Interviewer: The target is vesicle-associated membrane protein 714, from rosids: MAILYALVARGTVVLSEFSAVSGNTGAVARRILEKLPAEADSRLCFSQDRYIFHILRADGLAFLCMANDTFGSL

The starting binder is a nanobody: QVQLQESGGGLVEAGGSLRLSCLGSGLISSLLHMGWFRQAPGKEREFVASILWDTGNTNYADSVKGRFTISRDNAKNTVYLQMSSLKPEDTAVYYCAGQDYDYNPVWGQGTQVTVSS

Folding the sequences together gives this model.
């Protein structure tokens, strides 16, 4: 699995981010952060526009990464 | 180790409906995706529909949008494909598939769907 974009945030404030691709992935990632419920440690996966977003909440932080959705190519 | 078993295939007249089921065994919560593929004789396997196991987010091939609905029942470890407005072109072996968080696939053995005109 190749990570195309990653960020770490506290609430909606991005603390660090990395992108391996050109484009507006940061804007998409921030929009996703704004829609997340504010609560508890959790793990989520979200599919949008042929990408999978993996989100981990732990210790008041959100870790988000984005990879290609490869299911359709099986 | 996750295993998948399809059921619900059969013969149906054009315009009719069928519901396919895919029962998962083992640690099915280890899967990222589940979904359906199909393969008609002499053709390559093609994607039909997928669902993210945890969130229920779905995707469909253009050829089935509006006619097929994928859903899941987490308590029963089961994914469904509700097929309606069936056409002879939908005739194929339908395979349930899963993909784990390391993107490794798991496949069922397939169930035959035959749509008569």
């Amino acid at each position: 699995m190749a990570i195309l974009y990653a960020l770490v945030a506290r609430g909606t404030v991005v603390l660090s981010e990395f992108s391996a691709v050109s484009g507006n992935t940061g804007a998409v990632a921030r929009r996703i952060l704004e829609k997340l419920p504010a609560e508890a440690d959790s793990r989520l996966c979200f599919s949008q526009d042929r990408y999978i977003f993996h989100i981990l909440r732990a210790d008041g932080l959100a870790f988000l990464c984005m990879a290609n959705d490869t299911f359709g190519s099986l | 180790q996750v295993q998948l078993q399809e059921s619900g295939g059969g013969l149906v007249e054009a315009g009719g409906s069928l519901r396919l089921s895919c029962l998962g065994s083992g640690l099915i919560s280890s899967l990222l995706h589940m979904g359906w593929f199909r393969q008609a004789p002499g053709k390559e396997r093609e994607f039909v529909a997928s669902i993210l196991w945890d969130t229920g987010n779905t995707n469909y091939a253009d050829s089935v949008k509006g006619r097929f609905t994928i859903s899941r029942d987490n308590a029963k470890n089961t994914v469904y494909l509700q097929m309606s407005s069936l056409k002879p072109e939908d005739t194929a072996v339908y395979y349930c598939a899963g993909q784990d968080y390391d993107y490794n696939p798991v496949w069922g053995q397939g169930t035959q769907v035959t749509v008569s005109s």

With both chains numbered sequentially, not by an antibody scheme, where do they meet?

Designer: Binder L32, L52 and Y101 lie against target strands carrying C45, F46, S47, I52 and H54. Binder H33, Q99 and several framework aromatics meet the target loop from D69 to L74. All structures and all judgments about binding here are computed, not measured.

Interviewer: Do H33->R, N57->R and Y103->L improve affinity?

Designer: No, predicted affinity is poorer. The original residues hydrogen-bond to target D69 and the backbones of S47 and N68, respectively. The mutant has no reliable pose to show which bonds survive. The start remains the template, our best design so far.

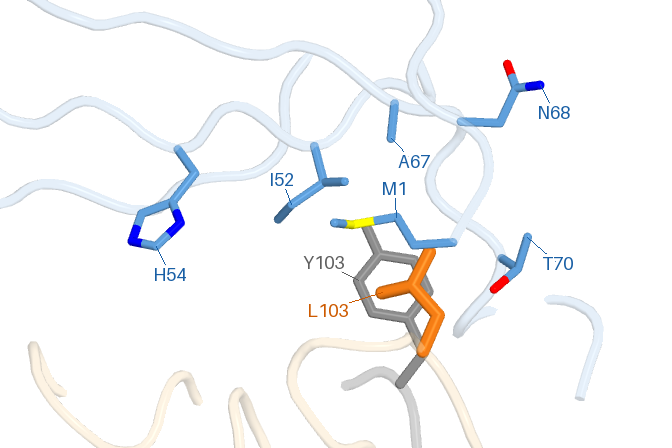
Y103->L near target M1, N68 and T70, with the old side chain gray, the new one orange and target residues blue. These views use one predicted model apiece and draw its polar contacts as dashes; only those that persist from model to model count as bonds in the text.

Interviewer: How does Y103->F alone compare?

Designer: It probably underperforms the template. Phenylalanine keeps the ring that rests on target M1 and T70 but lacks the hydroxyl, so losing the bond to N68 may be the cost.

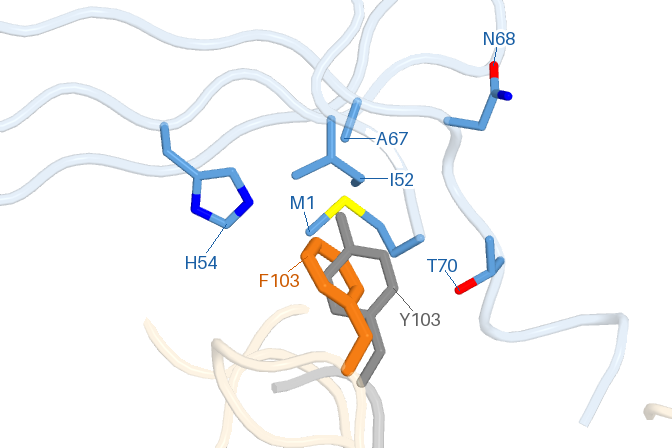
Y103->F beside target M1, N68 and T70.

Interviewer: How do M34->I, S50->I and N57->S affect the favorability of binding?

Designer: It is predicted to fall sharply. Binder S50 sits against target F71, which M34 only grazes. Isoleucine might crowd that ring, while shortening N57 could break its bond to target S47.

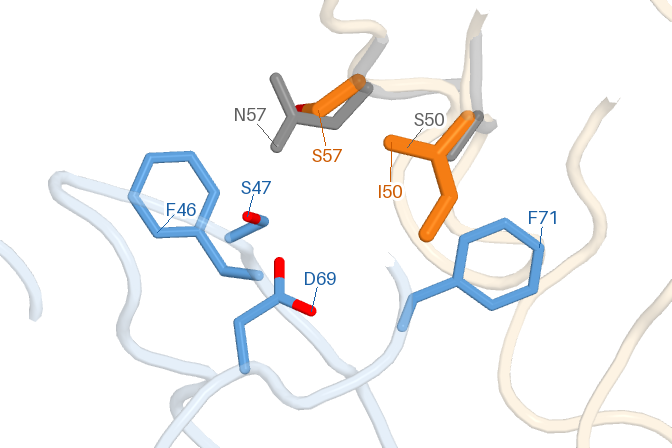
S50->I and N57->S overlaid on the template's pose, near target S47 and F71.

Interviewer: Do H33->Y, D54->G and T55->V give better affinity?

Designer: No, expected affinity is poorer. Binder D54 has no stable contact, but tyrosine may disturb the bond to target D69, and valine cannot reproduce threonine's hydrogen bond to the target's C45 backbone.

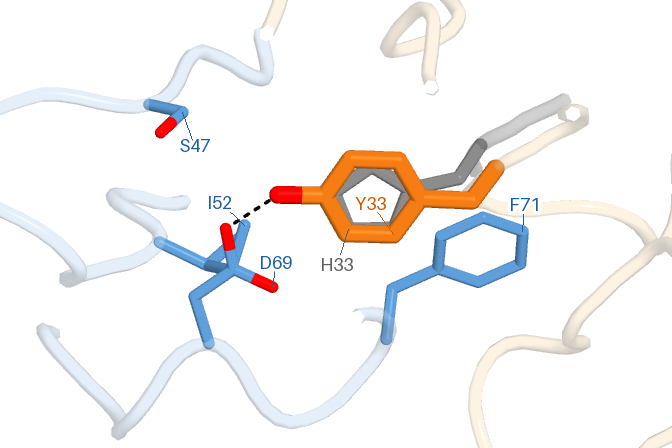
H33->Y near target I52, D69 and F71.

Interviewer: Evaluate G35->A, L52->S and T55->A.

Designer: This mutant probably falls far short of the template. Binder L52 covers target F46 and S47, and T55 bonds to that strand, so smaller side chains plausibly loosen the grip. Alanine at 35 also adds bulk near target F71.

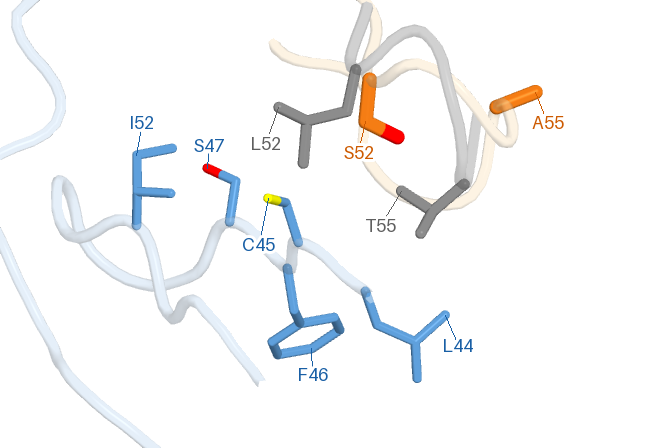
L52->S and T55->A overlaid on the template's pose, near target C45, F46 and S47.

Interviewer: What happens to binding with H33->R, L52->F and Y101->K?

Designer: Its computed favorability rises, and this becomes the template. R33 turns a hydrogen bond with target D69 into a salt bridge, while F52 extends leucine's contacts to target C45 and I52. K101 gives up tyrosine's packing on target C45 and H54, but binder Y103 now meets target I52 and H54, bonding to H54 instead of N68. Charge pairing and broader packing may both help.

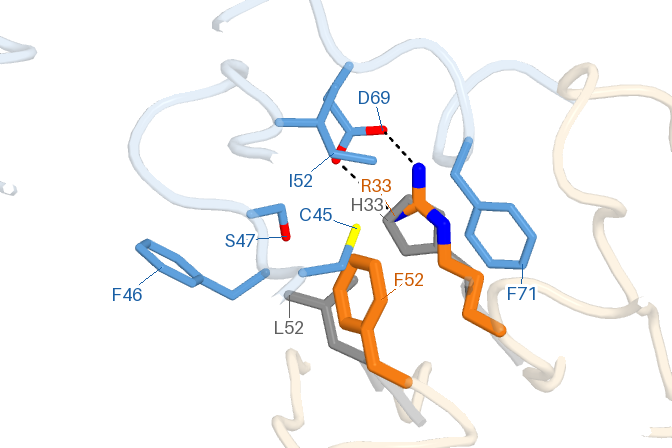
L52->F and H33->R with target C45, F46, I52, D69 and F71.

Interviewer: Does Y103->F improve affinity on this template?

Designer: No, modelled affinity is poorer. The edit removes the hydroxyl that bonds to target H54, a likely cause, though the mutant cannot be placed with confidence.

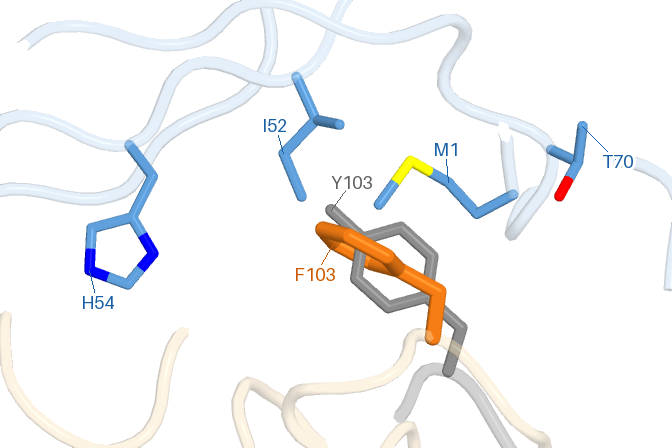
Y103->F near target M1, I52 and H54.

Interviewer: How do D54->F, Y103->F and P105->I fare together?

Designer: They probably outperform the template, and all are kept. Binder F54 gains contact with target R43, and I105 touches target F71 as well as L74. F103 settles among target I3, I52, H54, C65, M66 and A67, a largely nonpolar patch suited to a bare ring. Since Y103->F alone loses ground, its companions apparently enable that fit or offset its cost.

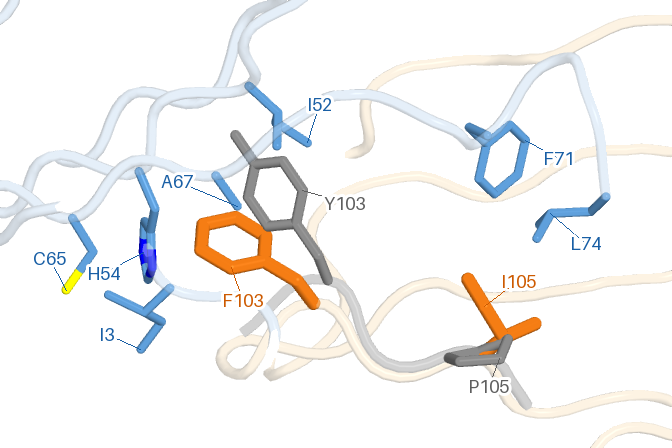
Y103->F and P105->I, with the earlier binder overlaid on the mutant's pose, near target I3, C65, A67, F71 and L74.

Interviewer: How does favorability respond to L32->I and Q99->Y?

Designer: It drops steeply in the prediction. Binder L32 rests on target C45 and H54, and Q99 on target F71. Different branching or a bulky ring may not fit there.

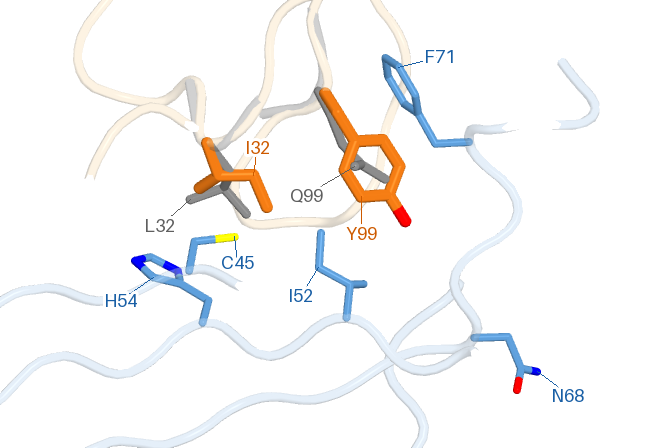
Q99->Y and L32->I overlaid on the template's pose, near target C45, H54 and F71.

Interviewer: Is affinity better with L32->D, F52->W and Q99->E?

Designer: No, it is predicted to be far poorer. Acids replace neutral residues lying against target C45, H54 and F71, where burying charge could be costly. Tryptophan may also be too large for F52's place on target C45 and F46.

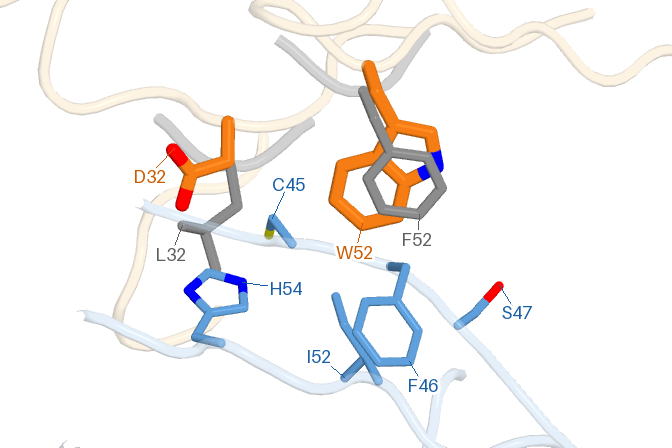
F52->W and L32->D near target C45, F46 and H54.

Interviewer: Assess R33->L, G35->Q and F54->L.

Designer: They probably underperform the template by a wide margin. Leucine cannot keep the salt bridge to target D69, glutamine may crowd target F71, and the ring against target R43 is gone.

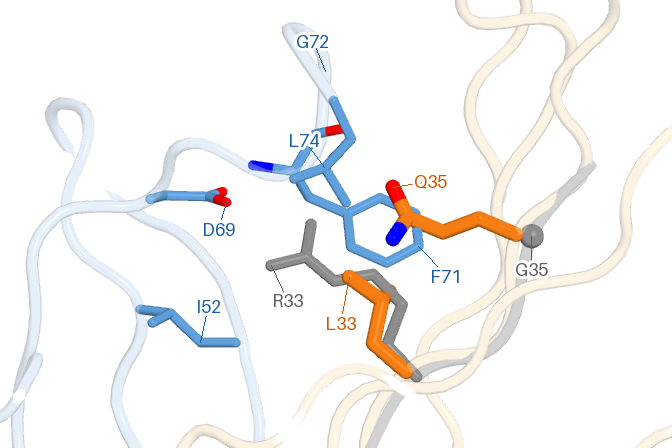
R33->L and G35->Q overlaid on the template's pose, near target D69 and F71.

Interviewer: What do R33->P, K101->H and F103->Y do to binding?

Designer: It is expected to become much less favorable. Proline removes the bridge to target D69 and may distort the binder's backbone, while tyrosine brings a hydroxyl to the nonpolar patch. Binder K101 only brushes target H54, so its role is unclear.

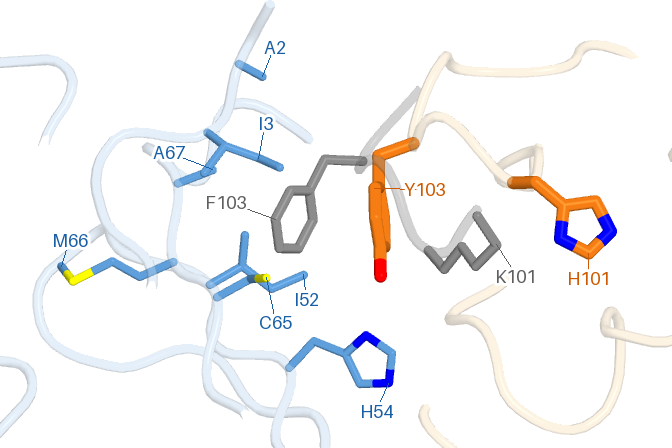
F103->Y and K101->H overlaid on the template's pose, near target I3, H54 and C65.

Interviewer: Do L32->Y, M34->G and G35->L raise affinity?

Designer: No, computed affinity is far lower. Larger residues at 32 and 35 could clash near target C45 and F71, respectively. Binder M34 hardly reaches the target, but glycine there might destabilize the nanobody's core.

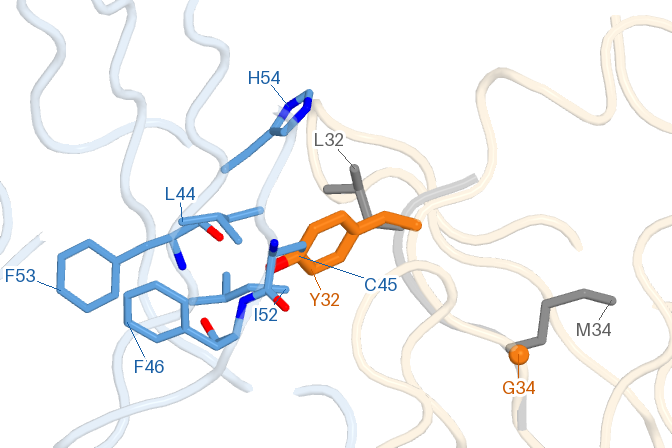
L32->Y and M34->G overlaid on the template's pose, near target C45, I52 and H54.

Interviewer: How do F52->L, T58->I and K101->Y compare with the template?

Designer: They probably do far worse. Losing the ring on target C45 and F46 is one plausible reason. Binder T58 has no lasting contact and K101 very little, though neither edit can be ruled out.

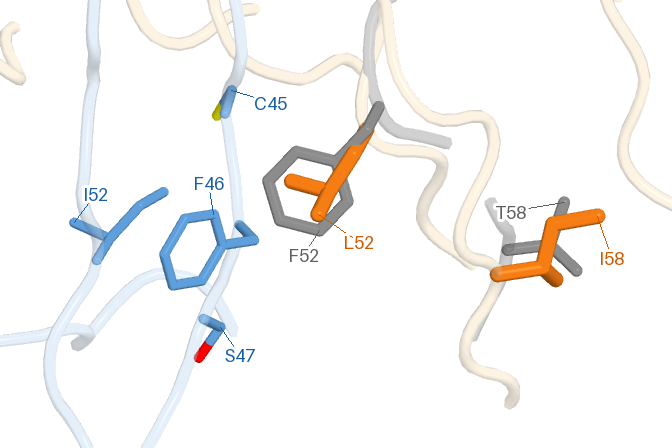
F52->L and T58->I with target C45, F46 and S47.

Interviewer: How is favorability affected by W53->Q and N104->D?

Designer: It is predicted to go up, and both edits join the template. Neither position contacts the target steadily before or after, so their contacts don't explain it. The effect may be indirect, as binder F54 now also reaches target L44 and C45.

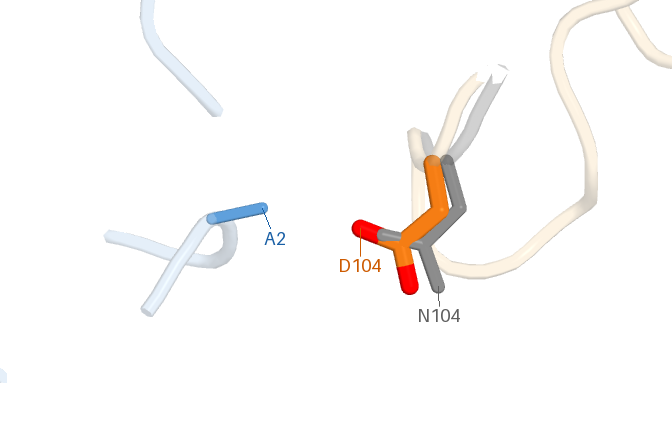
N104->D near target A2.

Interviewer: Does F54->Y give better affinity?

Designer: Yes, predicted affinity improves, and the edit stays. The ring keeps target R43, L44 and C45, and adds packing and a hydrogen bond with target H54. That apparently outweighs any repulsion from binder K101, now close to target R43.

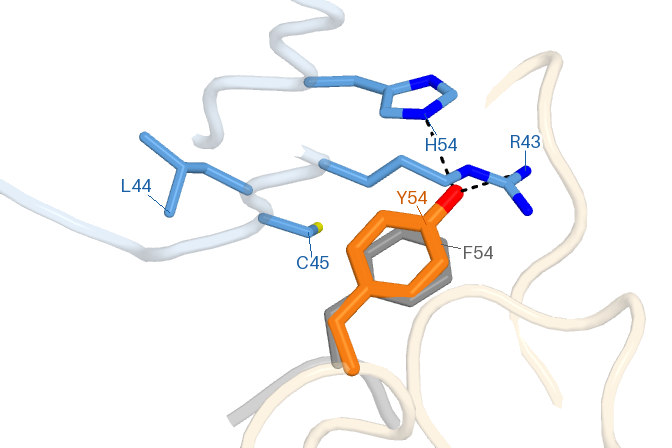
F54->Y with target R43, L44, C45 and H54.

Interviewer: Which design is best overall?

Designer: That last mutant, predicted to bind far better than the start: QVQLQESGGGLVEAGGSLRLSCLGSGLISSLLRMGWFRQAPGKEREFVASIFQYTGNTNYADSVKGRFTISRDNAKNTVYLQMSSLKPEDTAVYYCAGQDKDFDIVWGQGTQVTVSS

It carries H33->R, L52->F, W53->Q, D54->Y, Y101->K, Y103->F, N104->D and P105->I.

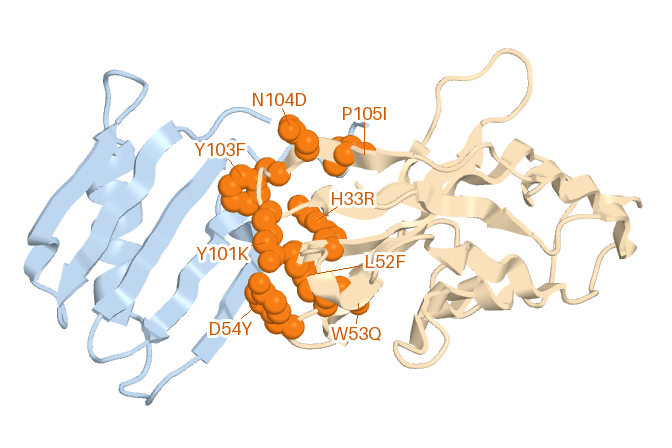
The final complex, with the target pale blue, the binder pale orange and side chains that differ from the start as orange spheres.

Interviewer: What does this target want from a binder?

Designer: The predictions favor aromatic rings along its strands: binder F52 on target C45 and F46, Y54 bonding to target H54, and F103 in the patch around target I3 and A67. At the target's loop, they favor arginine at binder 33 to pair with D69, and hydrophobic binder residues F37, F47, I105 and W107 around target F71 and L74. Of the retained edits, only F54->Y shows a gain in isolation.

They also favor keeping binder L32 and Q99, with small residues at 35 and 50. Mutants that add bulk near target F71, put acids at packed positions or remove R33 all fare poorly, though each carries several edits. Avoid removing the hydroxyl at binder 103 by itself, since phenylalanine there is favored only alongside the changes at 54 and 105.